# Designing a minibinder for a polymerase nucleotidyl transferase domain-containing protein

Bacteroidota target sequence: MIDLIKNNTEALASICVEHYVKSLHLFGSAAKGDFNPKKSDLDFVVEFNDAIDPIDYADNFFSLLDALKQLFQKEVDLLSFRALRNQVIISEFNNTKVQLYAA

Starting binder sequence: MEFVDLAMEVVSGSSGLPEHVRRQLRFFLRDAEFEAEELREQGMDDLVKRLAEIIYKKTGERIKEYDDPAYEELKRIYEEYKKQ

The two are predicted to dock like this:
Amino acid sequence: MIDLIKNNTEALASICVEHYVKSLHLFGSAAKGDFNPKKSDLDFVVEFNDAIDPIDYADNFFSLLDALKQLFQKEVDLLSFRALRNQVIISEFNNTKVQLYAA
Amino acid sequence: MEFVDLAMEVVSGSSGLPEHVRRQLRFFLRDAEFEAEELREQGMDDLVKRLAEIIYKKTGERIKEYDDPAYEELKRIYEEYKKQ
Repeated sequence: MIDLIKNNTEALASICVEHYVKSLHLFGSAAKGDFNPKKSDLDFVVEFNDAIDPIDYADNFFSLLDALKQLFQKEVDLLSFRALRNQVIISEFNNTKVQLYAA
Repeated sequence: MEFVDLAMEVVSGSSGLPEHVRRQLRFFLRDAEFEAEELREQGMDDLVKRLAEIIYKKTGERIKEYDDPAYEELKRIYEEYKKQ
């Protein structure tokens, strides 16, 4: 997993800038090194810059999701940090998170 | 009943969408619910309706990629929502 991220660092940063990303974290099995390429969903938590207009939110969310899928050629689960409510997911995020981008 | 809640029900009940698509839409709709609640709490009902239209279009575009009958259900509930 680390090599896939390291090979795409500049492209990832450009995508994050274009999509108003304040921070992006990988979490879950891919972050722990348990990644199986055949089972491979990538799980990200994103924090958006507060400046994004609520009306632009939906376009921005799906554009970011699609850009990440294209960049890594994998299925992607994209979660917003503010929308995390499930304590099991929150615990997994806090225990496994790897910061990939910070503005 | 808010449009985002109705859309969540349609997506969650779909049988024809691949699981990863259904999951992506559910995460998107969960976050969009926060946007709608925030606008409503501020009394911005016109923007809530505009957000609902955007949610309908983006969710619908994703569903249409798979020719799933959930698109017609989403369209039906959005047309009813607009009349309010």

All structures and outcomes here come from computational predictions of the binding interface, not from measurements.

## The start of the binder's helix 2

Step 1. Is predicted binding enhanced by the binder replacement His20Asn?

Result: Yes, enhanced. Histidine only grazes the target's Glu75, whereas asparagine hydrogen-bonds to it, probably because its amide is better placed for that carboxylate. This variant becomes the reference, the best design so far, on which later steps build.

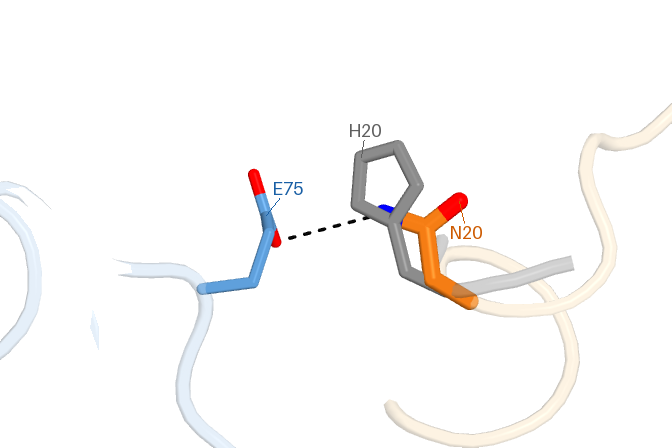
His20Asn beside the target's Glu75, with the old side chain gray, the new one orange and target residues blue. The close-ups each come from a single predicted structure, whose polar contacts are dashed; a bond that most other predictions lack is treated as absent in the text.

## The binder's helix 3 and neighboring helix 2

Step 2. With Phe34Arg and Lys58Asn, is the binder a weaker or stronger partner?

Result: Much weaker, the prediction suggests. In the reference, Phe34 rests against the target's Arg82, while Lys58 lies along the target's Phe62 and forms a salt bridge with Asp59. The variant cannot be placed reliably. Charge repulsion at Arg82 or the lost salt bridge could be responsible.

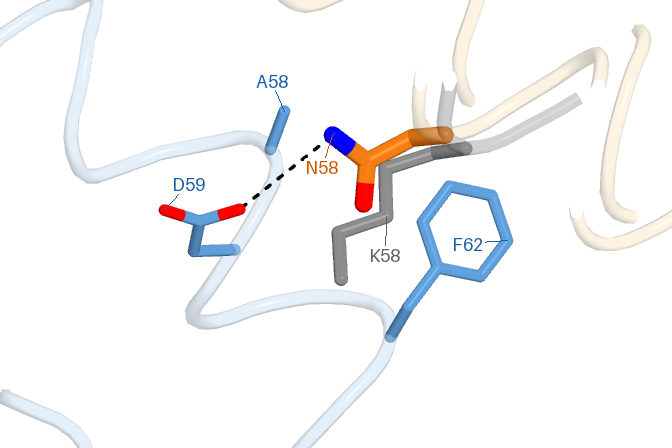
Lys58Asn near the target's Ala58, Asp59 and Phe62.

Step 3. Which way does predicted binding move with Arg23His, Gln24Val and Lys58Ile?

Result: Sharply downward. Arg23 pairs with the target's Asp41 and Asp77, and Gln24 touches Leu65 while hydrogen-bonding to Lys69 and the Val76 backbone. The replacements remove these polar groups and the charge of Lys58 together. No dependable binding mode emerges, and no single replacement can be blamed.

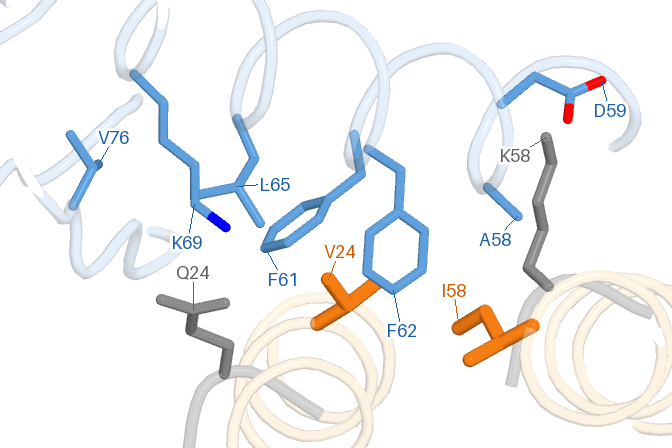
Lys58Ile and Gln24Val, laid onto the reference pose, near the target's Asp59, Phe62, Leu65, Lys69 and Val76.

Step 4. True or false: with Lys58Val alone, the binder is predicted to bind less well than the reference.

Result: True, it binds less well in the model, and its position becomes uncertain. Short, nonpolar valine offers the target's Asp59 no partner and probably has less reach toward Phe62.

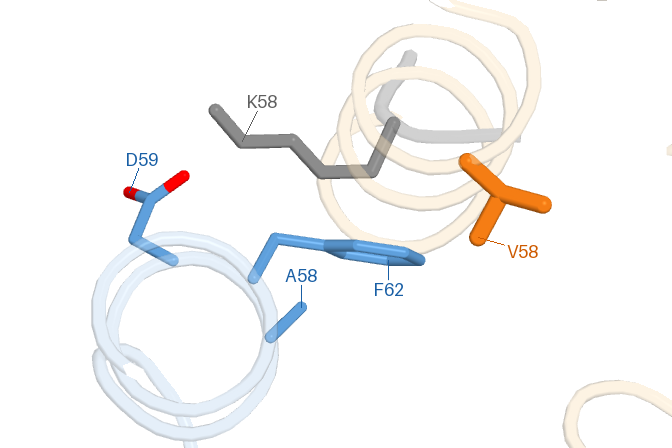
Lys58Val, laid onto the reference pose, near the target's Ala58, Asp59 and Phe62.

Step 5. Would the Lys58Tyr variant lose grip on the target?

Result: Yes, its predicted grip loosens greatly, again without a trustworthy pose. A rigid ring may be unable to follow lysine's path along the target's Phe62 to Asp59, so length alone seems insufficient.

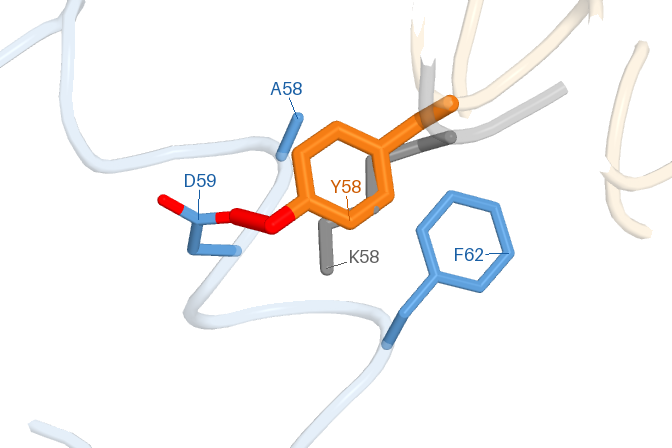
Lys58Tyr near the target's Ala58, Asp59 and Phe62.

Step 6. What would you expect from Leu51Phe?

Result: Expect weaker binding. Leucine in helix 3 only brushes the target's Pro54 and Ile55. Phenylalanine also reaches Tyr57, but just as faintly, and the binder's Arg23 loses its packing against the target's Asp77. The extra bulk may shift the binder without adding useful contact. The reference is still the His20Asn design.

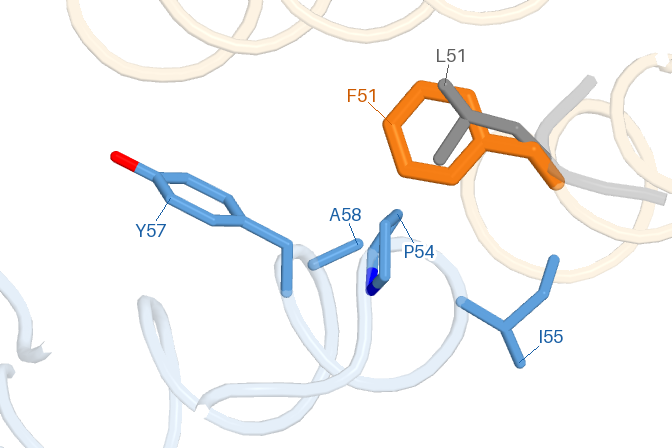
Leu51Phe near the target's Pro54, Ile55, Tyr57 and Ala58.

## The middle of the interface

Step 7. Is predicted binding enhanced by Phe27Thr, Glu35Tyr and Lys58Gln together?

Result: Yes, greatly enhanced. Thr27 keeps phenylalanine's contact with the target's Leu79, leaves Asp77, and hydrogen-bonds to the Ser80 backbone. Tyr35 gives up glutamate's salt bridge with the target's Arg82 but spreads its ring across Ile52, Pro54, Tyr57 and Arg82. Gln58 stays against the target's Phe62 and hydrogen-bonds to Asp59, so a positive charge is not essential there.

Elsewhere, the binder's Arg23 moves toward the target's Leu79 and Ile89, Gln24 reaches Phe61, and Asn20 releases Glu75. The credit cannot be divided, and all three replacements enter the reference.

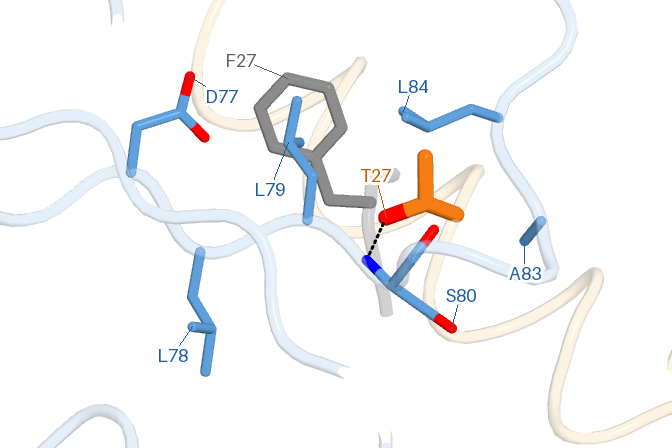
Phe27Thr near the target's Asp77, Leu79, Ser80 and Ala83.

Step 8. Do Thr27Gln, Glu38Val and Gln58Ile make a weaker or stronger partner?

Result: Much weaker, as modelled. Gln27 preserves threonine's contacts, and Val38 loses only a marginal one with the target's Pro54. Ile58 touches the target's Ala58 and Phe62 but cannot hydrogen-bond to Asp59. That loss is a plausible cause, though untested alone, and the binder's Arg23 and Gln24 also slip off the target's Ile89 and Phe61.

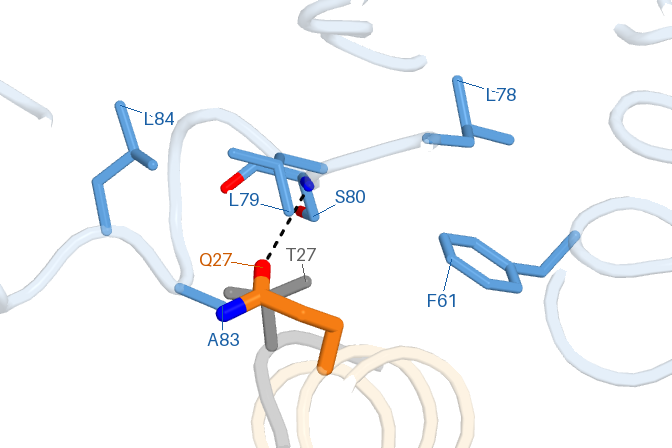
Thr27Gln near the target's Phe61, Leu79, Ser80 and Ala83.

Step 9. Which way does predicted binding move with Phe28Trp and Glu38Gln?

Result: Downward. Trp28 occupies the same site as phenylalanine, among the target's Tyr57, Ala58, Phe61 and Phe62, with a hydrogen bond to the Ala58 backbone instead of one to Tyr57. Gln38 makes no lasting contact. The binder's Ala32 and Tyr35 lose touch with the target's Tyr57 and Ile52, respectively, hinting that the larger ring displaces the helix, although its effect is not isolated.

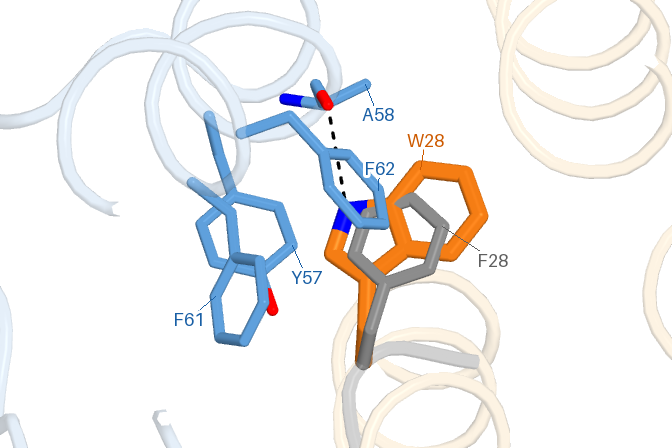
Phe28Trp among the target's Tyr57, Ala58, Phe61 and Phe62.

Step 10. True or false: with Asp31Glu, the binder is predicted to bind less well than the reference.

Result: False; it binds about as well in the model. Both acids touch the target's Tyr57, hydrogen-bond to Ser80 and form a salt bridge with Arg82, so the extra methylene seems to matter little. The reference keeps Asp31.

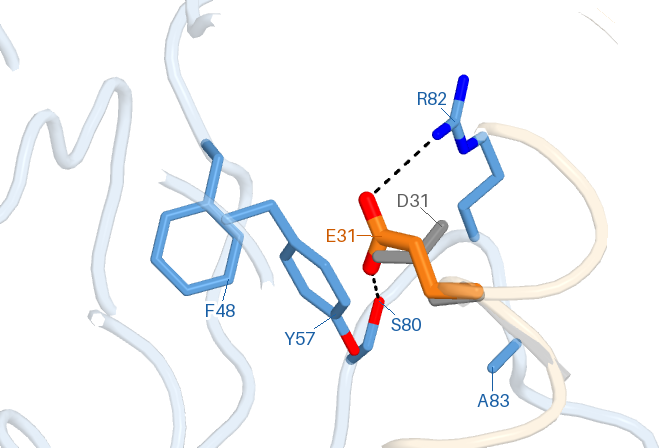
Asp31Glu near the target's Tyr57, Ser80 and Arg82.

## Helix 2 along the target's strand

Step 11. Would the Gln24Met variant lose grip on the target?

Result: No, its predicted grip tightens. Glutamine touches the target's Phe61 and Leu65 and hydrogen-bonds to the Leu78 backbone. Methionine trades that bond for nonpolar contact with Leu78 while keeping the other neighbors, and its long, flexible chain probably suits this greasy patch. The binder's Asn20 also gains a hydrogen bond to the target's Asp77. Met24 joins the reference.

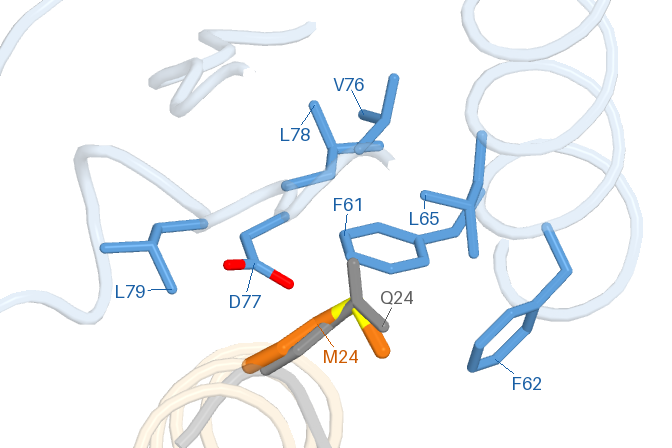
Gln24Met near the target's Phe61, Leu65 and Leu78.

Step 12. What would you expect from Arg23Leu with Asp31Glu?

Result: Expect stronger binding. Leu23 gives up arginine's salt bridge, by now with the target's Asp43, but keeps the hydrophobic neighbors Leu79 and Ile89. Glu31 holds the target's Tyr57 and Ser80 while losing Arg82. Since Asp31Glu made little difference in an earlier background, leucine is the likelier contributor, though it is not tested alone. Both are carried forward.

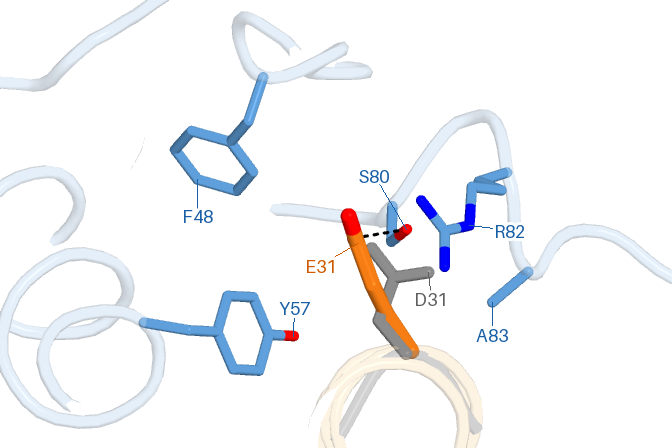
Asp31Glu near the target's Tyr57, Ser80 and Arg82.

Step 13. Is predicted binding enhanced by Asn20Arg and Thr27Tyr?

Result: No, greatly diminished. In the reference, Asn20 hydrogen-bonds to the target's Asp77 and Thr27 to the Ser80 backbone. Both replacements are much larger and might crowd the strand, but the variant's placement is too uncertain to tell.

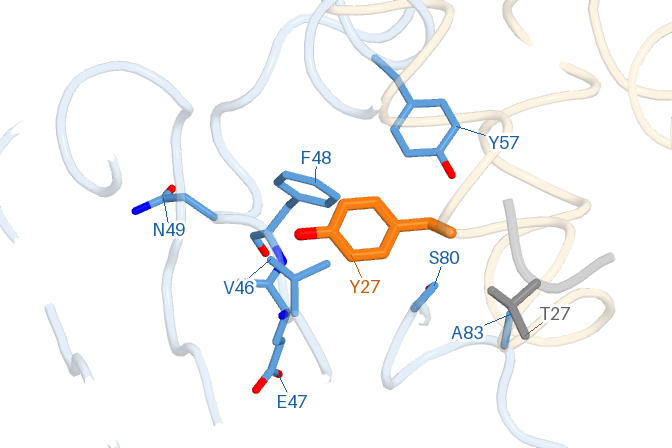
Thr27Tyr, laid onto the reference pose, near the target's Phe48, Tyr57, Ser80 and Ala83.

Step 14. Is the Asn20Gln variant a weaker or stronger partner?

Result: Much weaker, according to the prediction. Asparagine sits against the target's Asp77 and hydrogen-bonds to it, whereas glutamine merely skims it. The amide is the same, so its reach appears to be what matters.

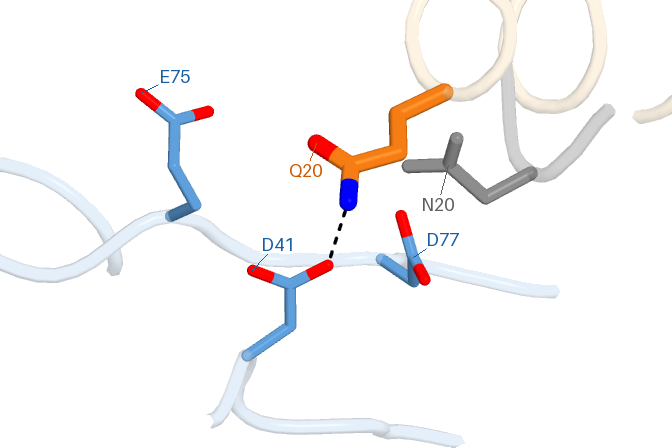
Asn20Gln near the target's Asp41, Glu75 and Asp77.

## The flanks and the hydrophobic center

Step 15. Which way does predicted binding move with Tyr35Arg?

Result: Downward. Arginine keeps tyrosine's contacts with the target's Pro54 and Tyr57, but loses Ile52 and brings a positive charge close to Arg82. The binder's Glu31 also stops packing against the target's Ser80. Repulsion and reduced nonpolar contact may both contribute.

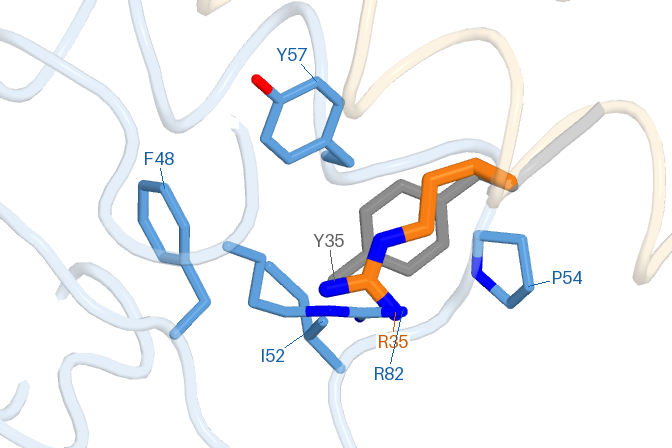
Tyr35Arg near the target's Ile52, Pro54, Tyr57 and Arg82.

Step 16. True or false: with Met24Val, Thr27Ile and Arg62Phe, the binder is predicted to bind less well than the reference.

Result: True, far less well in the model. Val24 touches the target's Phe61 and Asp77 but no longer reaches Leu65 or Leu78. Ile27 adds contact with the target's Ala83 but lacks the hydroxyl for the Ser80 backbone. In helix 3, phenylalanine keeps arginine's contact with the target's Phe62 and adds Leu65, but forfeits the salt bridge with Asp66. Any of these losses could matter.

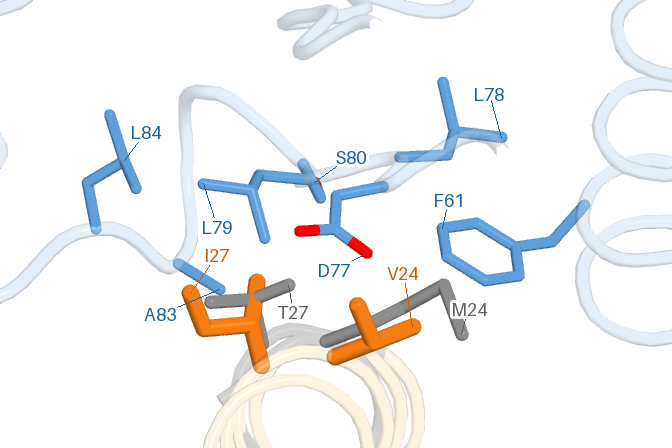
Thr27Ile and Met24Val near the target's Phe61, Asp77, Leu78, Leu79, Ser80 and Ala83.

## The whole interface

The best design is the reference from step 12, predicted to bind far better than the start, with a confidently modelled interface. It carries His20Asn, Arg23Leu, Gln24Met, Phe27Thr, Asp31Glu, Glu35Tyr and Lys58Gln.

Final binder sequence: MEFVDLAMEVVSGSSGLPENVRLMLRTFLREAEFYAEELREQGMDDLVKRLAEIIYKQTGERIKEYDDPAYEELKRIYEEYKKQ

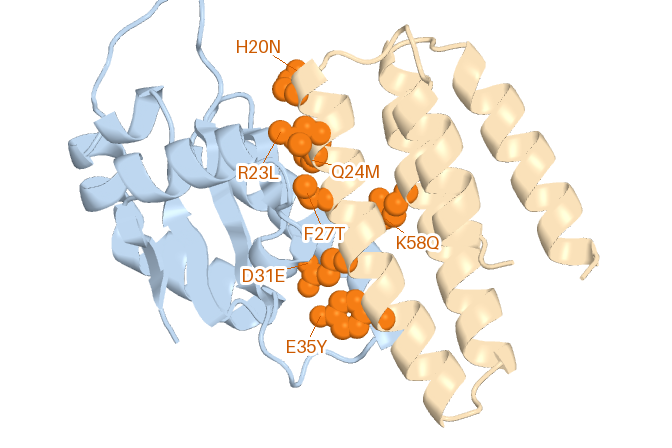
The final complex, with the target pale blue, the binder pale orange and side chains that differ from the start as orange spheres.

The predictions favor a nonpolar face on the binder's helix 2. Leu23 meets the target's Leu79 and Ile89, Met24 reaches Phe61, Leu65 and Leu78, Phe28 sits among Tyr57, Ala58, Phe61 and Phe62, and Tyr35 covers Ile52, Pro54 and Tyr57.

Around that face, they favor polar groups of suitable length: Asn20 for the target's Asp77, Thr27 and an acid at binder position 31 for Ser80, Gln58 for Asp59, and Arg62 for Asp66. Support is most direct for Asn20, Met24 and Tyr35, each compared through a single replacement.

They disfavor glutamine at binder position 20, phenylalanine at 51, valine or tyrosine at 58, and arginine at 35, beside the target's Arg82. Less certainly, since they appear only in combinations, they argue against valine at 24, tryptophan at 28 and giving up the hydrogen bonds at 27 and 58.